# Side-chain changes in a minibinder against acyl carrier protein

The target, acyl carrier protein: MSNTDILHAVADIVHEVAGVDPAEVTAEKSFTDDLGVDSLSMVEITVAVEDRFEVRIPDDQVAELRTVGGVVNYIDGHR

The starting binder, 87 residues long: SRPRELAARTERLLLSRLKSGLGPFKGVSPEAVDRIVAAMEAAGDDPDGIRDAIATLEQLAREDPANAYAYDNFIAHLRRKLGLLEQ

Co-folded model of the target and the binder:
């Protein structure tokens, strides 16, 4: 699965959880600052990502994954 | 059940963020953190316990309206969890 395919799946998750248009979900976007994702939605997105990609994001690293690209890179590096 | 497993993971992450004072939880006092943690632990997966935890969080929001958004995050999670358990 390419990083483009991962990005599309993440964008679908963000849309499903937070209602953000998938077209707005690009690698440079911050979940909170650019996409308006609130605290609970960010947790739900994290959990959905872990479930879909069968990865585990340590609790203390969740705070460091501020951007969509950061999440995509994490998935790619931990699959 | 998979939905219940995902809800448990959500709960652990919310509690971790609360205990670390991250994001919206930065302003929540240590006493309020302890009350939330105790309420969540007492509730477990018991629907009546979850209703009691929601009532505790609603009281915290009334006592500390400056941090109502933090308490509302746990309330929203608990209501979703309650719905899963009572299906």
């Amino acid at each position: 699965m390419s990083n483009t395919d991962i990005l599309h799946a993440v964008a679908d998750i963000v849309h499903e959880v937070a209602g953000v248009d998938p077209a707005e979900v690009t690698a440079e976007k911050s979940f909170t600052d650019d996409l308006g994702v609130d605290s609970l939605s960010m947790v739900e997105i994290t959990v959905a990502v872990e479930d879909r990609f069968e990865v585990r994001i340590p609790d203390d690293q969740v705070a460091e994954l501020r951007t969509v690209g950061g999440v995509v890179n994490y998935i790619d590096g931990h699959r | 059940s998979r939905p219940r497993e995902l809800a448990a993971r959500t709960e652990r992450l919310l509690l971790s963020r609360l205990k670390s004072g991250l994001g919206p939880f930065k302003g929540v006092s240590p006493e309020a953190v302890d009350r939330i943690v105790a309420a969540m632990e007492a509730a477990g997966d018991d629907p009546d316990g979850i209703r009691d935890a929601i009532a505790t969080l609603e009281q915290l929001a009334r006592e500390d309206p400056a941090n109502a958004y933090a308490y509302d995050n746990f309330i929203a999670h608990l209501r979703r969890k309650l719905g899963l358990l009572e299906q």

The site is a helical surface where the target's L40, V43 and V47 form a hydrophobic strip, bordered by the acidic E44, E50, D51 and D59. The binder lays helix 1 along it, with further contacts from helix 4 and a loop. Every structure and effect on binding described here comes from computation rather than experiment. Each step makes one change to the parent sequence, meaning the best design so far.

## Step 1: L13F

The binder's L13, on helix 1, rests against the target's V43, T46 and D59. If you make L13F, predicted binding goes down. The variant has no reliable modelled placement, though a rigid ring may be too bulky here.

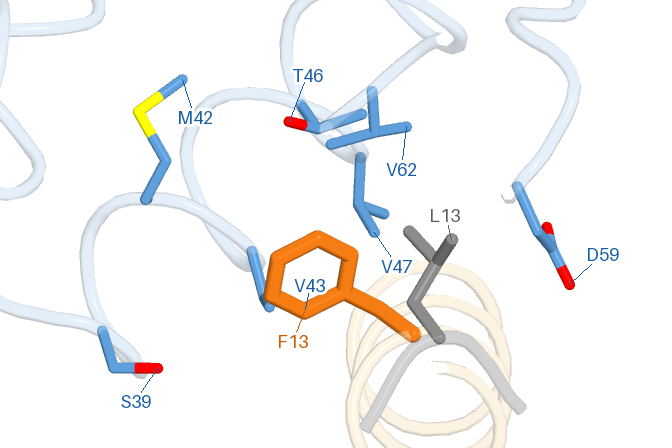
L13F overlaid on the parent's pose near V43, T46 and D59, with the old side chain gray, the new one orange and target residues blue. Only one of the repeated predictions is pictured each time, with dashes for its possible hydrogen bonds; some don't hold up in repeat predictions, and the text doesn't count them.

## Step 2: P24R

P24, in the binder's loop, touches the target's S39. P24R is predicted to render the binder less potent at binding. The resulting arrangement is uncertain, but proline's rigidity may help shape the loop.

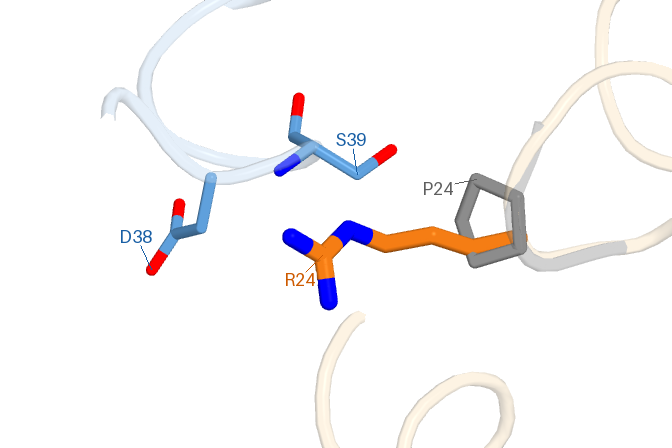
P24R overlaid on the parent's pose, beside target D38 and S39.

## Step 3: L14S

L14, on helix 1, meets the target's L40 and V43. The modelled complex bearing L14S is likely looser than with the parent sequence. Its contacts cannot be assigned, but a small polar serine would presumably cover the hydrophobic strip poorly.

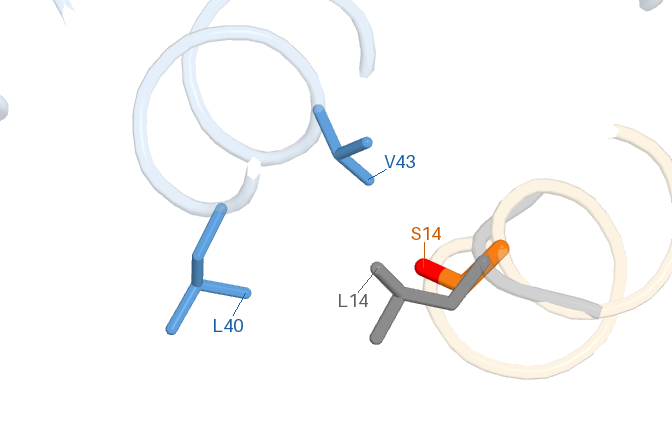
L14S overlaid on the parent's pose, beside target L40 and V43.

## Step 4: S16R

S16, on helix 1, lies against the target's D59. With S16R, computed binding drops. No dependable structure emerges to explain why arginine fares poorly beside an acid.

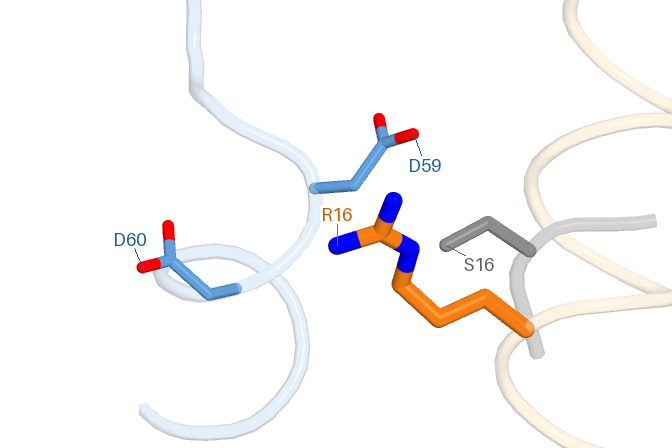
S16R with target D59 and D60.

## Step 5: R9Q

R9, on helix 1, forms salt bridges with the target's E50 and D59, hydrogen-bonds to the I57 backbone, and touches V47 and the like-charged R56. R9Q leaves a binder predicted to be less potent. Its docking is unresolved; losing a positive charge probably matters in this sequence.

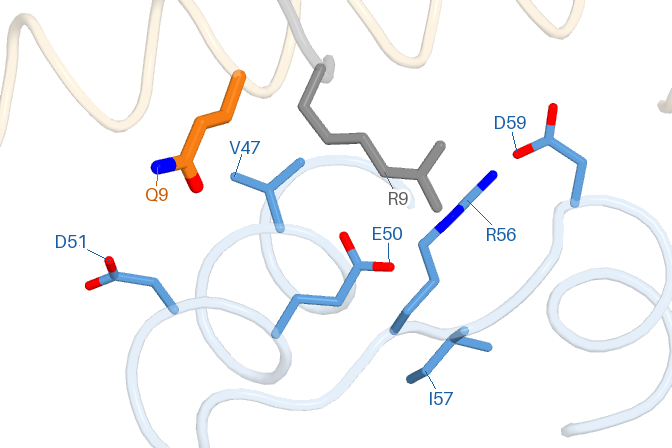
R9Q with target V47, E50, R56 and D59.

## Step 6: E5R

E5, on helix 1, makes no lasting contact with the target. The complex bearing E5R is predicted to be far tighter than with the parent sequence. R5 forms a salt bridge with the target's D51, so the charge reversal plausibly turns repulsion from an acidic surface into attraction. E5R is carried forward.

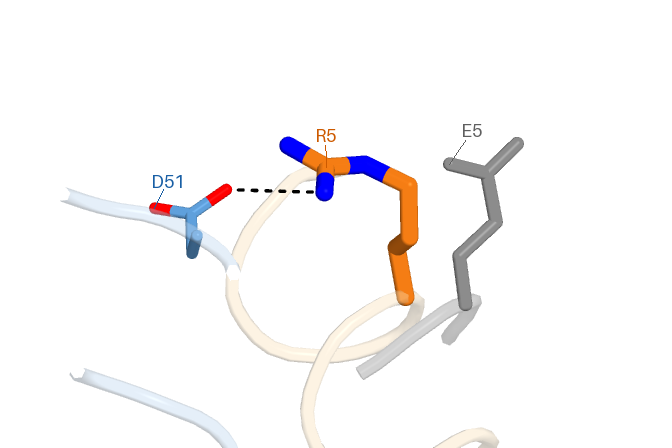
E5R with target D51.

## Step 7: N73Y

N73, on helix 4, hydrogen-bonds to the backbone of the target's L40. If you make N73Y, predicted binding falls steeply. Tyrosine lies against the target's S39 and L40, and binder R2 leans on D51, but binder R5, L13 and Y69 lose their respective contacts with D51, T46 and the S39 backbone. The large ring may lever the binder out of position.

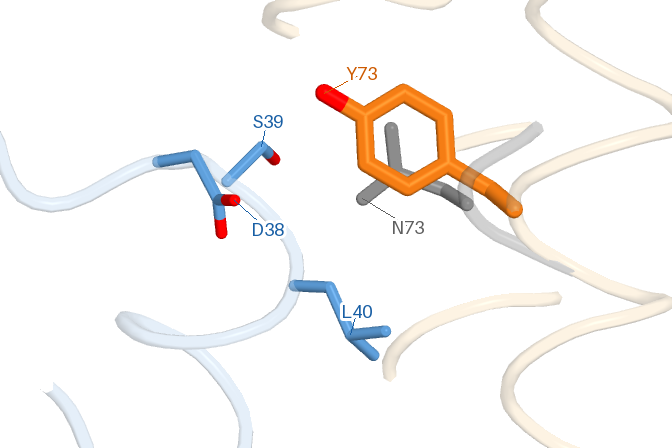
N73Y with target D38, S39 and L40.

## Step 8: L6V

L6, on helix 1, sits against the target's V47 and D51. L6V is expected to render the binder far less potent. The model offers no trustworthy placement, but valine is shorter and less suited to a helix, and either could matter.

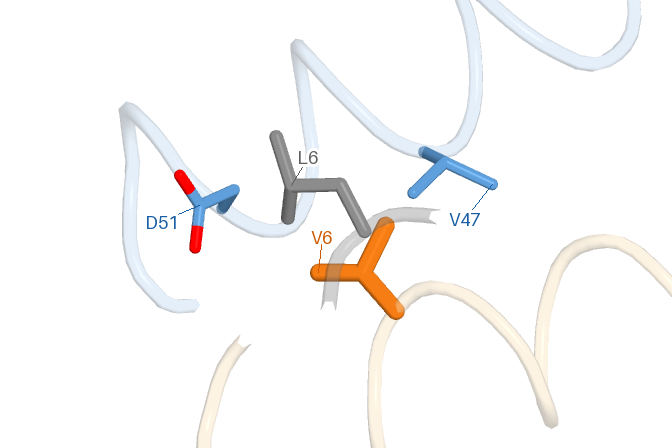
L6V with target V47 and D51.

## Step 9: N73I

The binder's N73 still bonds to the target's L40 backbone. With N73I, the modelled complex is likely far tighter than the parent's. Isoleucine packs against the target's S39, binder Y69 gains a hydrogen bond to S39, and binder R17 pairs with D59. Meanwhile, binder L13 leaves T46 and D59, and L14 leaves L40. A compact hydrophobic residue may let the interface settle in a way tyrosine cannot. N73I joins the parent sequence.

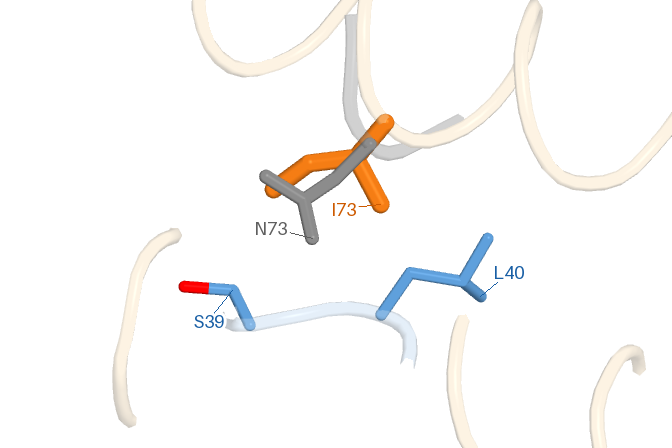
N73I with target S39 and L40.

## Step 10: R17L

R17, on helix 1, now has its salt bridge to the target's D59 and touches V62. Make R17L, and computed binding goes up. Leucine rests on D59. Binder R9 gains a salt bridge to D51 and moves clear of R56, while L13 regains T46 and Y69 loses its bond to S39. A shorter, uncharged side chain seems to seat the helix better. R17L is kept.

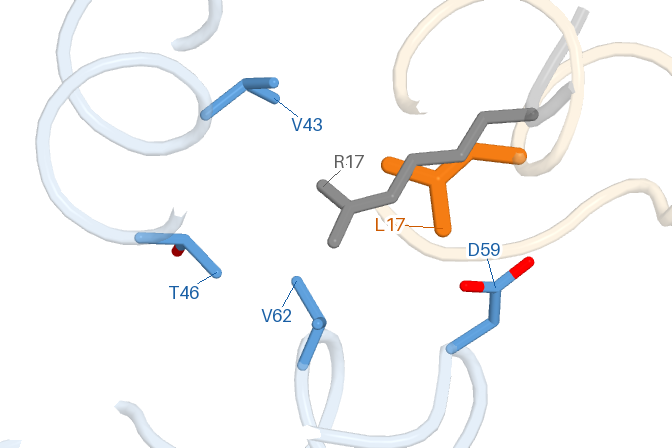
R17L with target V43, D59 and V62.

## Step 11: L6Y

The binder's L6 remains against the target's V47 and D51. L6Y lowers the binder's predicted potency. Tyrosine keeps those neighbors, reaches A48 and hydrogen-bonds to D51, and binder L22 meets D60. However, binder R2 loses its salt bridge to D51, suggesting that the ring displaces a useful partner.

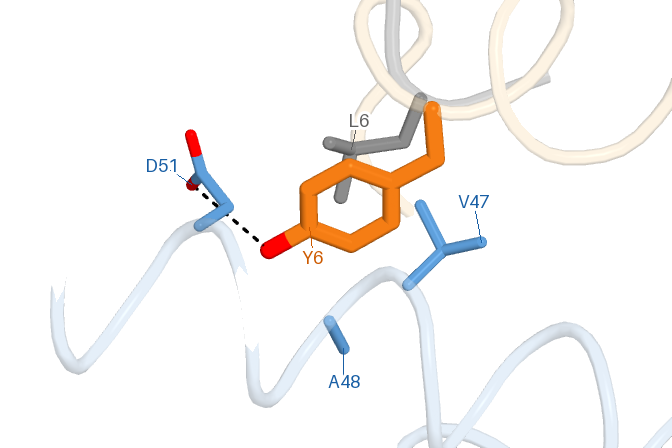
L6Y with target V47, A48 and D51.

## Step 12: L17K

The binder's L17 touches the target's D59. The complex bearing L17K is predicted to be looser than with the parent sequence. Lysine lies against V43 without pairing with D59, while binder L13 loses T46 and I73 loses S39. Together with arginine's showing, this suggests that long cationic side chains suit the position less than leucine does.

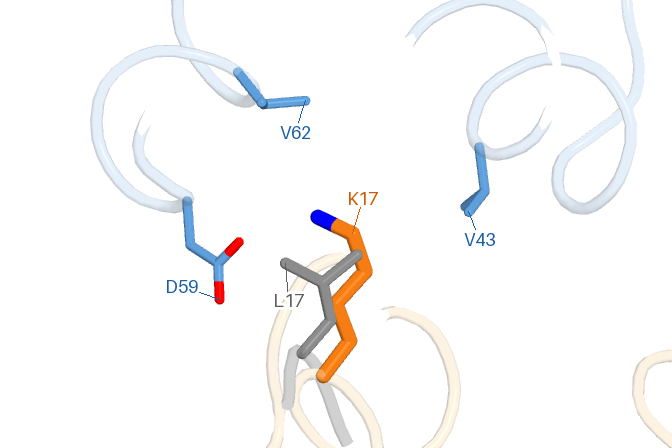
L17K with target V43, D59 and V62.

## Step 13: L13K

The binder's L13 now contacts the target's V43 and T46. If you make L13K, predicted binding stays about level, so the parent sequence stands. Lysine runs along V43 and V47, bonds to the I57 backbone and forms a salt bridge with D59, while binder L6 loses V47. The cost of stripping water from the charge may cancel the gains.

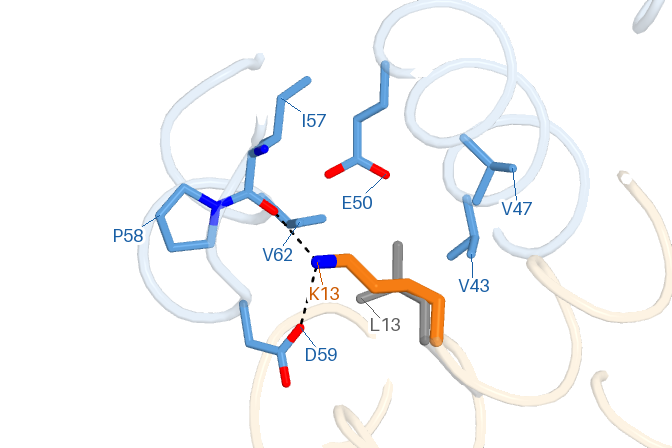
L13K with target V43, V47, I57 and D59.

## Step 14: R80E

R80, on helix 4, lies against the target's E44 in a salt bridge. R80E renders the binder neither clearly more nor less potent in the prediction, and is not kept. Glutamate puts like charges together, and contacts shift elsewhere: binder L13, for instance, trades T46 for D59 and V62. Either such shifts compensate or the bridge contributes little.

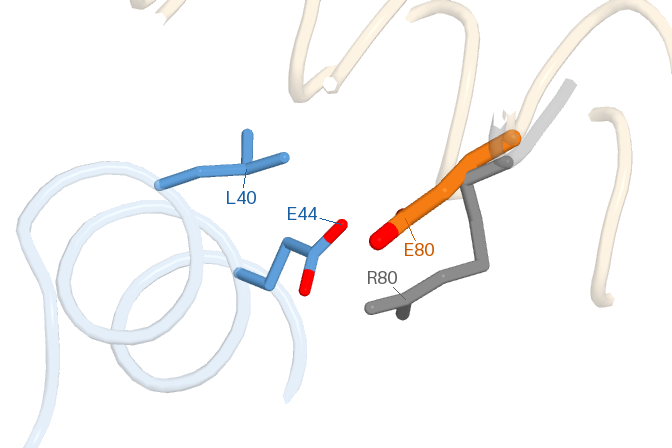
R80E with target L40 and E44.

## Step 15: G23R

G23, in the binder's loop, grazes the target's A63. The modelled complex bearing G23R is likely no different in strength, and glycine stays. Arginine contacts A63 and bonds to its backbone, but also presses against the target's R66, where repulsion may offset the benefit.

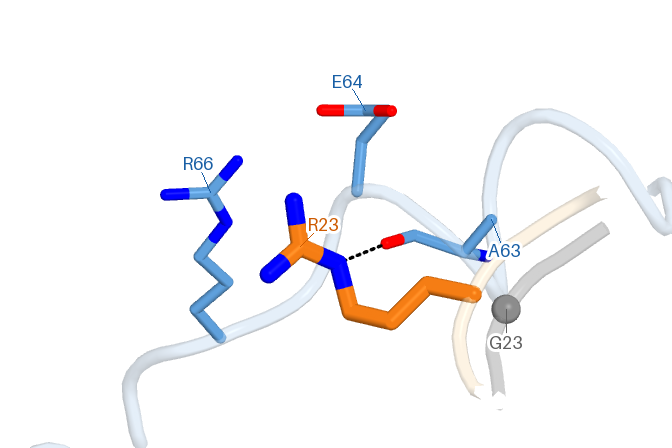
G23R with target A63, E64 and R66.

## Step 16: T10S

T10, on helix 1, only brushes the target's L40, V43, E44 and V47. With T10S, computed binding holds roughly steady, and the parent is unchanged. Serine skims the same residues except L40, so threonine's methyl group probably adds little.

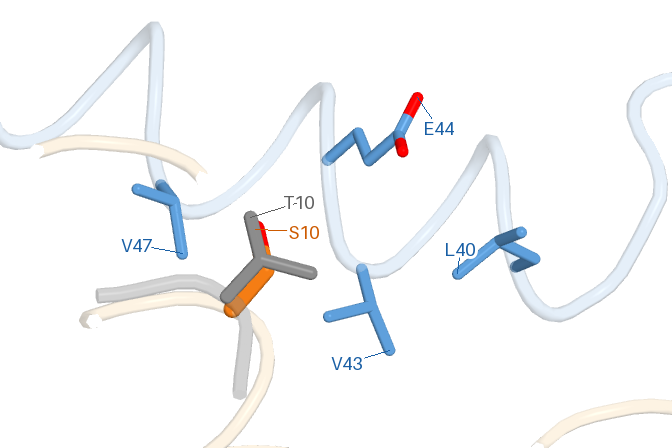
T10S with target L40, V43, E44 and V47.

## Step 17: L13V

The binder's L13 again starts against the target's V43 and T46. L13V leaves predicted potency much the same and is not adopted. Valine keeps V43 and exchanges T46 for V62. The position apparently accepts several nonaromatic shapes, although phenylalanine was tried in a different parent.

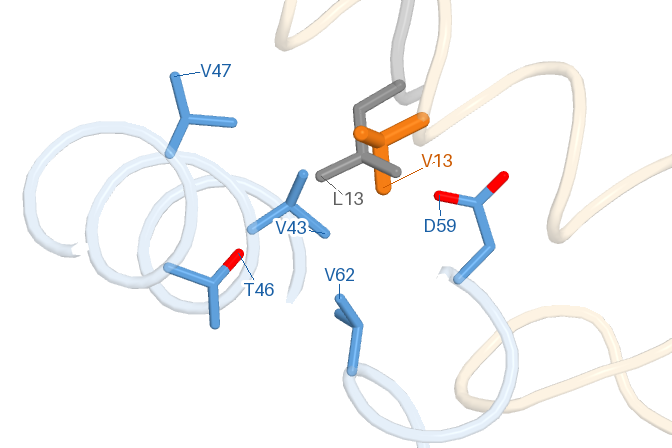
L13V with target V43, T46 and V62.

## Step 18: A76L

A76, on helix 4, scarcely reaches the target's L40. The complex bearing A76L is expected to be about as tight as the parent's, so alanine remains. Both the new leucine and binder L14 now pack against L40; the contacts do not explain why this brings no gain.

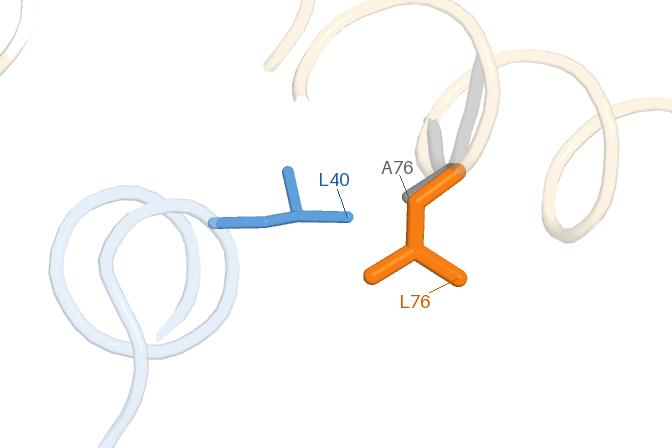
A76L with target L40.

## Step 19: R9N

The binder's R9 now touches the target's V47 and pairs with E50 and D51. If you make R9N, predicted binding hardly moves, and the parent is retained. Asparagine keeps V47 but forms no salt bridge. The contrast with R9Q may arise because the binder now has R5 at this acidic patch, though the replacement also differs.

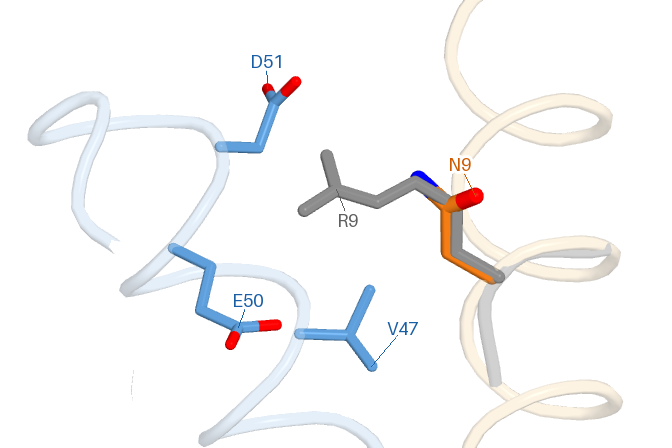
R9N with target V47, E50 and D51.

## The design with E5R, R17L and N73I

The best design carries these three changes. It is predicted to bind far better than the start, and its interface is modelled with confidence.

Its sequence: SRPRRLAARTERLLLSLLKSGLGPFKGVSPEAVDRIVAAMEAAGDDPDGIRDAIATLEQLAREDPANAYAYDIFIAHLRRKLGLLEQ

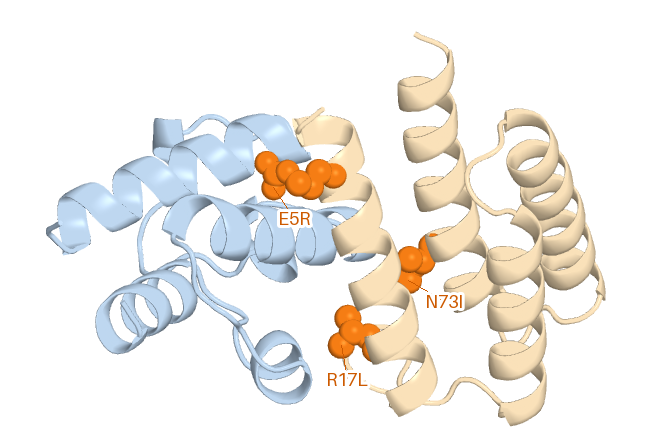
The whole complex, with the target pale blue, the binder pale orange and the side chains from E5R, R17L and N73I as orange spheres.

## What this target wants from a binder

The predictions favor positive charge early in helix 1, particularly arginine at position 5, which joins R2 and R9 around the target's D51. Elsewhere they favor medium-sized aliphatic side chains: leucine at binder position 6 against V47, at 14 against V43 and at 17 beside D59, and isoleucine at 73 against S39. Serine at 16 and proline at 24 both fare better than arginine.

They disfavor the aromatic rings tried at 6, 13 and 73, the smaller residues tried at 6 and 14, and positive charge at 17. In the improved binder, positions 9, 10, 13, 23, 76 and 80 tolerate the individual changes tried, although glutamine at 9 is costly in the starting sequence. Even on this acidic target, an added salt bridge need not improve predicted binding, so judge each one alongside the packing around it.